# Mutating a nanobody against Mycoplasma NusB

Target, the Mycoplasma transcription antitermination protein NusB: MSQTKSRMNVINVIYIAELTGEELTKFNIREDYDLSENELKALDWIIEKNLLLKKLITKFTKDSWKWERIAPLERAMLIFGAFELSFRDKKIVINEIVILAKKYIYEESYKFINAILDKVADYYESKKQN

Starting nanobody: QVQLVESGGGLVQPGGSLRLSCAASGFTISTYAMYWVRQAPGKGPEWLSHMTKSGSTIKYTDSVKGRFTISRDNAKNTLYLQMNSLKPDDTAVYYCVAIRLIATLEYYWGQGTQVTVSS

Folding the sequences together gives this model.
Amino acid sequence: MSQTKSRMNVINVIYIAELTGEELTKFNIREDYDLSENELKALDWIIEKNLLLKKLITKFTKDSWKWERIAPLERAMLIFGAFELSFRDKKIVINEIVILAKKYIYEESYKFINAILDKVADYYESKKQN
Amino acid sequence: QVQLVESGGGLVQPGGSLRLSCAASGFTISTYAMYWVRQAPGKGPEWLSHMTKSGSTIKYTDSVKGRFTISRDNAKNTLYLQMNSLKPDDTAVYYCVAIRLIATLEYYWGQGTQVTVSS
């Protein structure tokens, strides 16, 4: 319960940034939002690796699915999912993100999110074997 | 019915000024963070400015700092953007956005007002 809410709190901060075009900074998240210490730590890492996370996600989108055409909430869930997959079990992360996607966006969109995050997880797994 | 309506756009010469208004109906802006975002032809949306619900934090993107001023009047339920020293690169449709994060994300987006800066 509190873990799911904490995920959504972080996702919503990313969502606002994607919706408005505002660049997140470590300073802005502390000024603009009332976040827990763990939520701030997660966002610090997401901010630091933002370009890498977006690059990784777009590696697995089809040519017709440019980043700008992905809805802001879907982008936020993909960014958070890709971050969490770097250190947390694939089944846990994908299941939790799909639950949130089904709750807050159209049902077909959760399939897109699931497919992309599955490929990101496979990518991380291939890197570990090296 | 919830609505945000921007006004005050138009054609202006470089170096000129415009004041945009964003009137809200169906809700009160006093509990929302308020944003100005613009979109030029063929480009993605660009965040310009926002202020927190209390007004204690006001931020601007670098390209408009010192030229644009965001303000709100809660009694009139209206957000403003004062735009000075306008440049051709400021040509865009300007949108106001109200955002509130309580249990879930609530946001309302206006229909936009055109600003054209041309000699």

The site was a mostly helical surface of NusB, with a largely nonpolar stretch (Y15, I16, L19, T20) beside an acidic one (E22, E31, D32, D34). The nanobody initially met the first with CDR3, its own Y35 and framework residues, and the second mainly with CDR2. Numbering is sequential along each chain rather than by an antibody scheme.

All structures and outcomes here were computed, and none was measured in an assay.

## Candidate 1: L to G at position 105, Y to T at 107

In CDR3, L105 rested against target N12, Y15 and I16, and Y107 against target L19. The model said this pair greatly weakened the interface relative to the starting design. No reliable pose emerged; both mutations probably removed useful nonpolar surface.

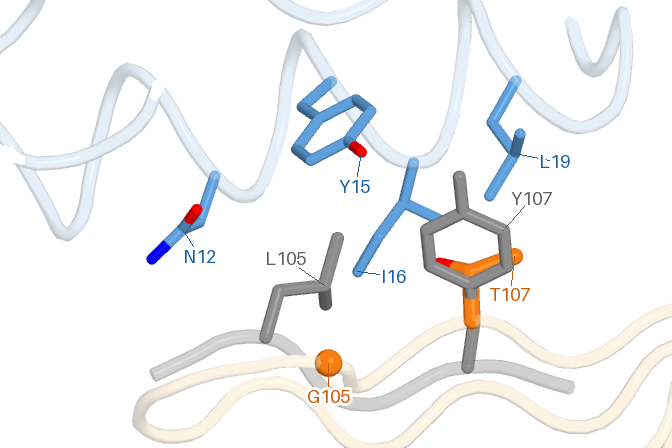
G105 and T107 overlaid on the earlier pose near target N12, Y15, I16 and L19, with old side chains gray, new ones orange and target residues blue. Here and below, any dashes link polar atoms that lie close in one sampled model; the text counts only contacts that most of the models share.

## Candidate 2: H to I at position 50, L to I at 105

H50 in CDR2 hydrogen-bonded to target D32, while L105 lay on the helix bearing target I16. This binder was expected to bind far less avidly than the running best. It could not be placed confidently. Isoleucine cannot replace histidine's hydrogen bond, though either mutation could have been responsible.

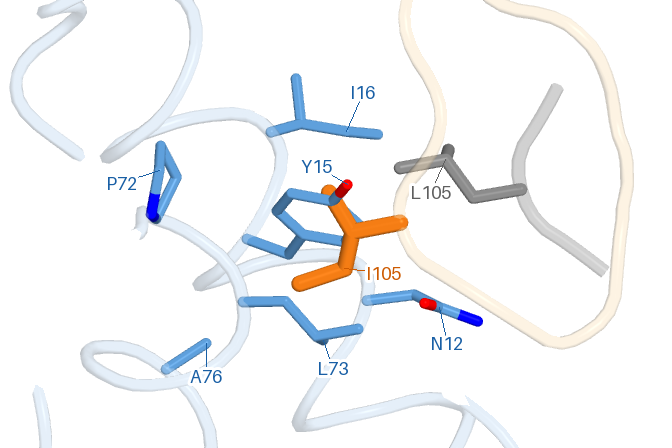
L to I at position 105, overlaid on the earlier pose near target N12, Y15 and I16.

## Candidate 3: L to H at position 101

L101 in CDR3 touched target N12. I read the prediction as a large loss for binding. The pose was uncertain, but a polar ring may have fitted poorly where an aliphatic chain had sat.

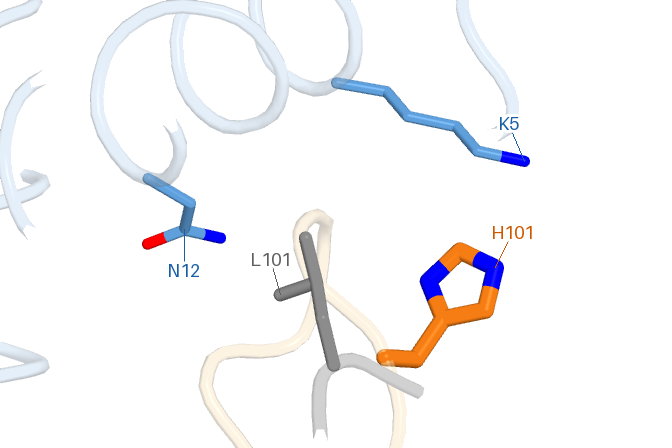
L to H at position 101, with target K5 and N12.

## Candidate 4: Y to N at position 35, T to K at 57, I to F at 99

Y35 (CDR1), T57 (CDR2) and I99 (CDR3) contacted target T20, E31 and I16, respectively. The modelled interface became much weaker. With three mutations and no dependable pose, the cause stayed open.

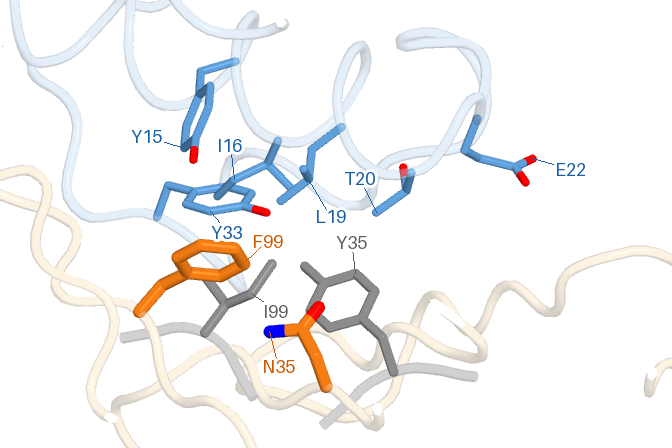
The new F99 and N35, with target I16, L19, T20 and E22.

## Candidate 5: L to Y at position 105, Y to K at 107

Binder L105 and Y107 together covered target N12, Y15, I16 and L19. Predicted binding fell far below that of the running best. No convincing pose was found. Tyrosine may have crowded the helix, or lysine's charge may have suited target L19 poorly.

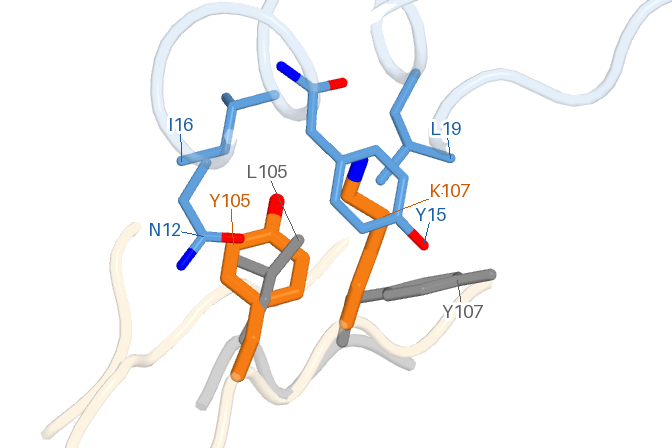
Y105 and K107 overlaid on the earlier pose near target N12, Y15, I16 and L19.

## Candidate 6: Y to T at position 35, Y to H at 107

These binder tyrosines lay against target T20 and L19, respectively. I counted the result as a heavy predicted loss. The binder's placement was unresolved, and smaller side chains plausibly covered this patch less well.

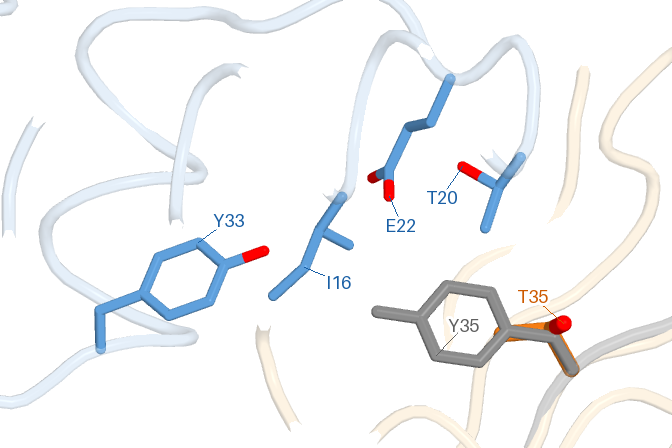
Y to T at position 35, overlaid on the earlier pose near target I16, T20, E22 and Y33.

## Candidate 7: S to L at position 56

S56 in CDR2 had no consistent contact with the target. The model said leucine greatly strengthened the interface, and this became the running best.

L56 only grazed target E31, but binder T52 gained packing and a hydrogen bond there, and H50 settled against target N28. Binder K59 lost its hold on N28, and V37 left target T20. The benefit therefore seemed indirect, perhaps a reseating of CDR2.

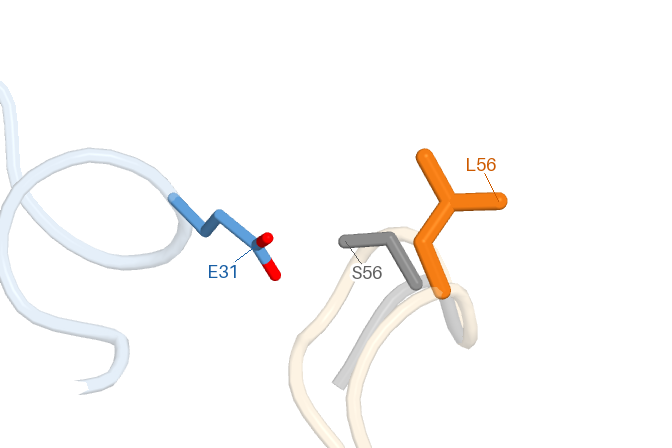
S to L at position 56 beside target E31, with the old binder overlaid on the new pose.

## Candidate 8: T to S at position 52, K to R at 53

In CDR2, T52 hydrogen-bonded to target E31 and touched E31 and D32; K53 met D32 through packing and a backbone hydrogen bond. This binder was expected to bind about as avidly as the running best, and was not kept.

R53 added a salt bridge to target D34 and hydrogen bonds to the backbone of E31 and D32, while S52 retained only packing against E31. Gains and losses may have cancelled.

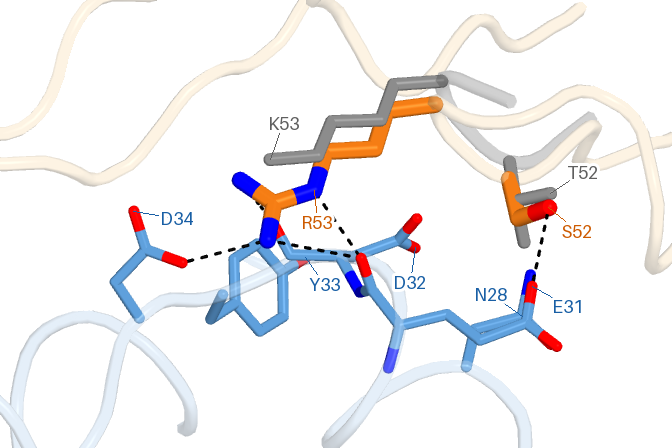
The new S52 and R53, with target E31, D32 and D34.

## Candidate 9: Y to W at position 35, L to F at 101

Binder Y35 touched target T20, and L101 now reached target N12 and Y33. To my eye, the prediction was a major loss for binding. No trustworthy pose remained, and either larger side chain might have prevented a close fit.

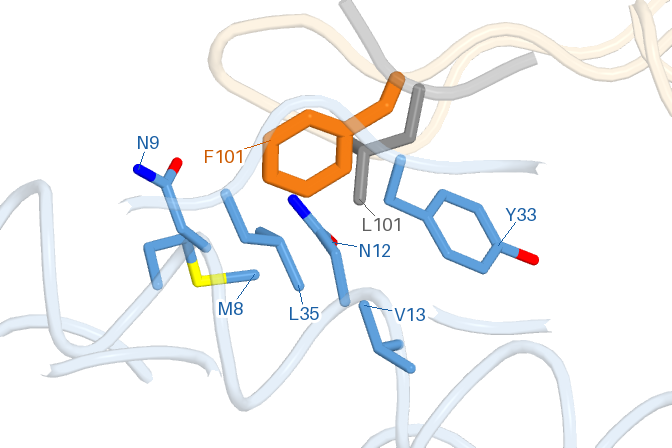
L to F at position 101, with target N9, N12, V13 and Y33.

## Candidate 10: Y to V at position 35, I to K at 99

Binder Y35 sat on target T20, and I99 on target I16. The model reported a sharply weakened interface.

K99 still touched I16 and formed salt bridges with target E22 and D32, while V35 merely brushed E22. Some packing appeared elsewhere, but binder T52 and K53 lost their hydrogen bonds to target E31 and D32. The new charge pairs apparently did not repay those losses and the missing tyrosine.

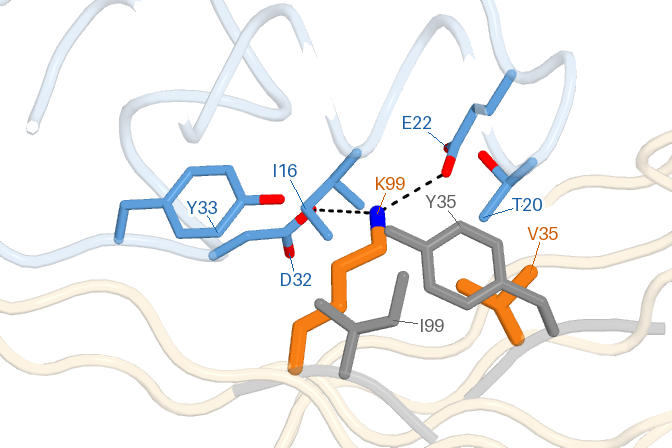
The new V35 and K99, with target I16, T20, E22 and D32.

## Candidate 11: H to N at position 50

Binder H50 now hydrogen-bonded to target E22, N28 and D32. The mutant was predicted to bind much less avidly than the running best. N50 scarcely reached E22 and made none of those bonds, although binder K59 regained contact with N28. Asparagine was probably too short to bridge these partners.

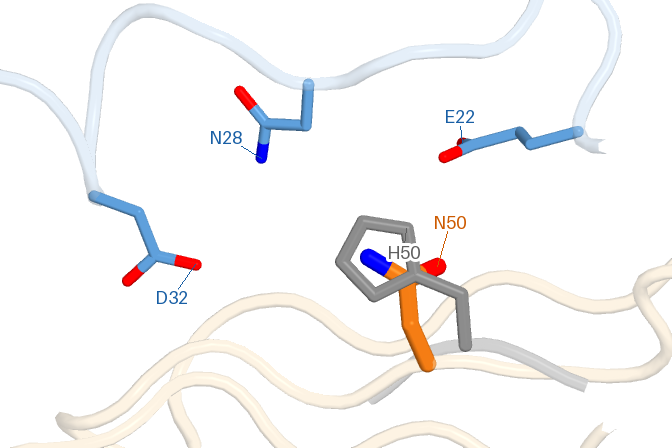
H to N at position 50, with target E22, N28 and D32.

## Candidate 12: K to R at position 53, I to S at 102

Binder K53 engaged target D32, whereas I102 in CDR3 had no lasting contact. I saw a predicted gain for binding, and both mutations entered the running best.

R53 again bonded to the target backbone and paired with D34, while S102 lightly touched target K5. Arginine's branched, charged tip suits an acidic loop, but the same contacts brought no net gain in candidate 8, so it could not take sole credit.

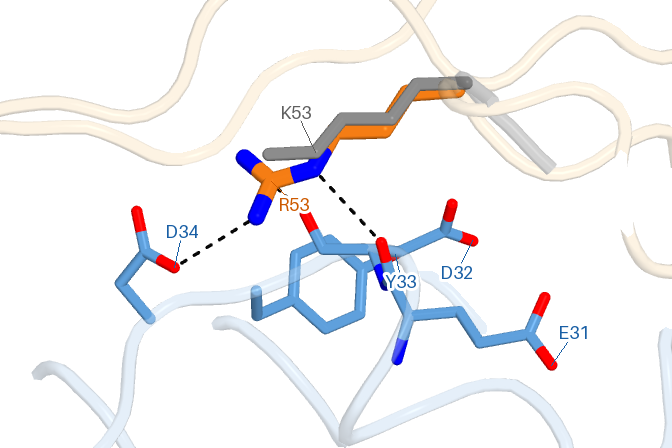
K to R at position 53, with target E31, D32, Y33 and D34.

## Candidate 13: H to T at position 50, T to K at 57, K to N at 59

All three CDR2 residues made hydrogen bonds: H50 to target E22, N28 and D32, T57 to target E31, and K59 to target T25. The computed interface was far weaker. No pose was secure; judging by candidate 11, losing histidine might have been enough.

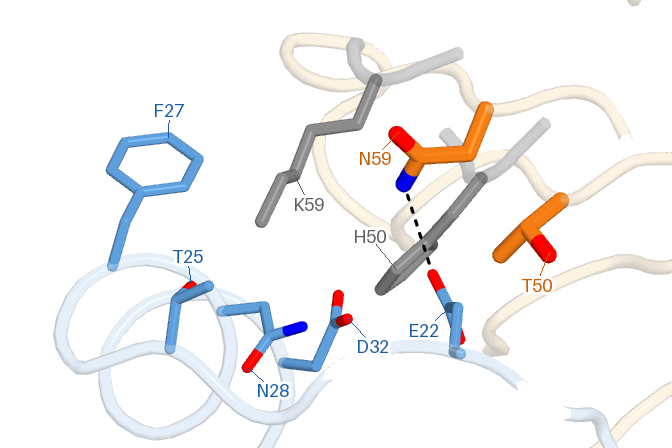
The new T50 and N59, with target E22, T25, N28 and D32.

## Candidate 14: T to S at position 52, E to S at 106, Y to M at 107

Binder T52 contacted target N28, E31 and D32, and E106 had no regular partner. Y107 hydrogen-bonded to target Y15 and leaned on Y15 and L19. This binder was expected to bind more avidly than the running best, and replaced it.

S52 kept a hydrogen bond to E31, and M107 stayed on L19. Framework W47 traded contacts with target G21 and E22 for packing against L19 and a bond to its backbone. Binder A33 reached target D32, and H50 lost its bond to N28. Flexible methionine or one less negative charge near an acidic site may have helped, but neither was tested alone.

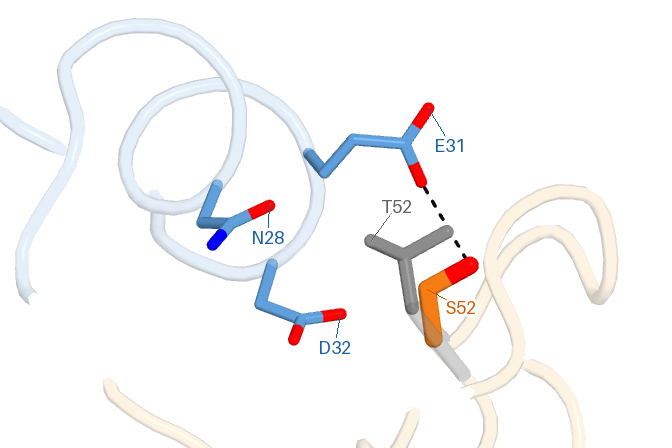
T to S at position 52, with target N28, E31 and D32.

## Candidate 15: T to A at position 28, L to I at 56, A to T at 103

Binder T28 had no stable contact, L56 skimmed target E31, and A103 skimmed target K5 and N9. I took this as a non-event for predicted binding, and the running best stood. I56 and T103 only grazed E31 and N9, respectively, consistent with tolerant positions at the rim.

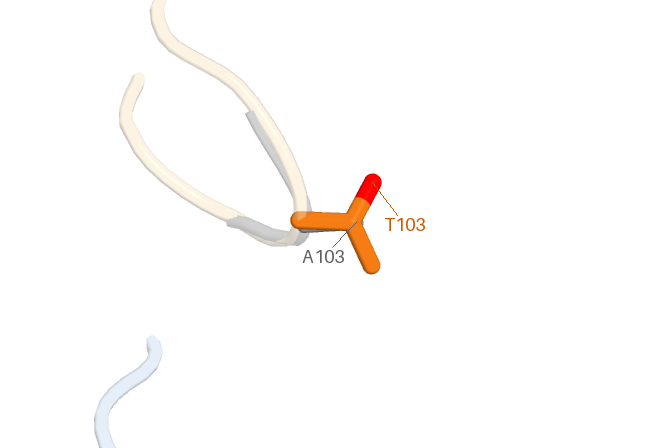
A to T at position 103, with no target residue near enough to draw.

## Candidate 16: T to S at position 57, L to P at 105

Binder T57 hydrogen-bonded to target E31, and L105 still covered target N12, Y15 and I16. The model said the pair severely weakened the interface. It offered no firm pose. Proline could have cost packing and distorted CDR3, though its effect was not isolated.

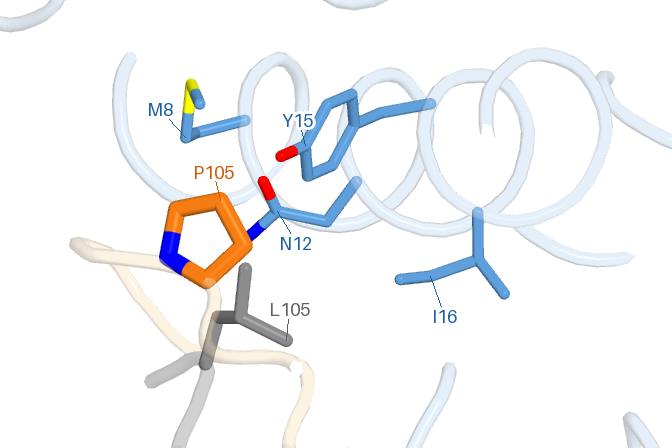
L to P at position 105, with target M8, N12, Y15 and I16.

## Candidate 17: Y to F at position 35, R to L at 53, S to D at 102

Binder Y35 touched target T20, R53 gripped target E31 through D34, and S102 lay against D34. Expected binding was far weaker than for the running best. The pose was unreliable, but removing a positive charge and adding a negative one near D34 was a plausible cause.

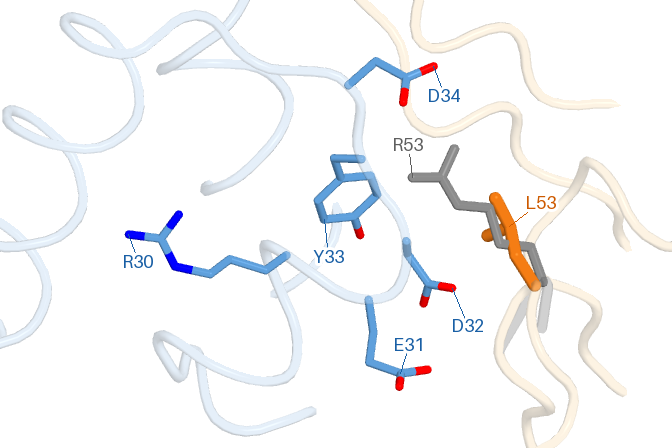
R to L at position 53, overlaid on the earlier pose near target E31, D32, Y33 and D34.

## Candidate 18: S to D at position 54, L to V at 101

S54 in CDR2 hydrogen-bonded to target E31. Binder L101 touched target N12, V13 and Y33 and shared a backbone hydrogen bond with D34. I judged predicted binding essentially unchanged, and neither mutation was kept.

V101 lost only the N12 contact, while D54 brought a like charge close to E31. New links from binder R53 to the target Y33 backbone and from R100 to target D34 may have compensated.

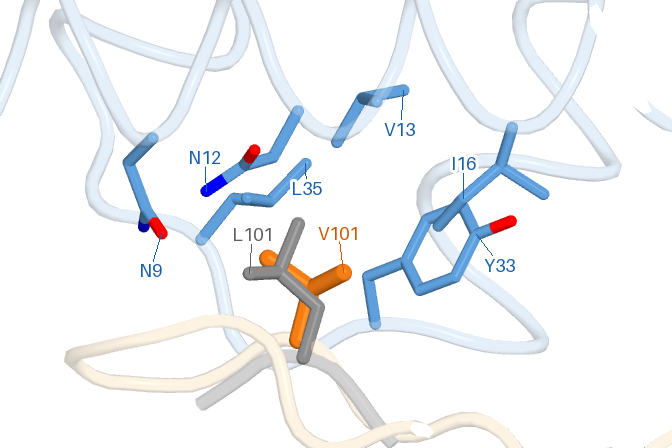
L to V at position 101, with target N12, V13 and Y33.

## The resulting design

Candidate 14 was the overall best, with a confidently modelled interface and far better predicted binding than the start. It carried S to L at position 56, K to R at 53, I to S at 102, T to S at 52, E to S at 106 and Y to M at 107.

Final sequence: QVQLVESGGGLVQPGGSLRLSCAASGFTISTYAMYWVRQAPGKGPEWLSHMSRSGLTIKYTDSVKGRFTISRDNAKNTLYLQMNSLKPDDTAVYYCVAIRLSATLSMYWGQGTQVTVSS

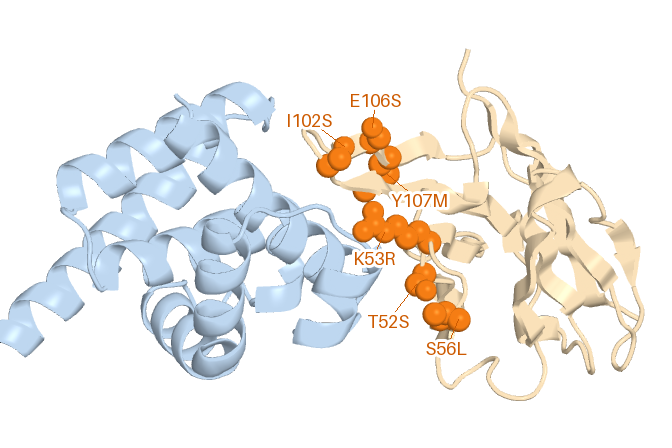
The whole final complex, with the target pale blue, the binder pale orange and mutated side chains as orange spheres.

## What this target wants from a binder

On the nonpolar stretch, the predictions favored aliphatic CDR3 side chains: I99 on target I16, L105 across target N12, Y15 and I16, and leucine or possibly valine at 101. Methionine or tyrosine at 107 covered target L19, while binder Y35 and W47 covered target T20.

On the acidic stretch, they favored hydrogen-bond donors in CDR2: H50 between target E22 and D32, small hydroxyl side chains at 52, 54 and 57 around target E31, and R53 reaching target D34. Leucine at 56 gave the one large predicted gain despite little direct contact.

The clearest things to avoid were asparagine at binder position 50 and histidine at 101, each a large predicted loss alone. Every candidate altering binder Y35, I99 or L105 also fared badly, though always with other mutations present. The predictions favored preserving that core, even over new salt bridges, and making changes around its edges.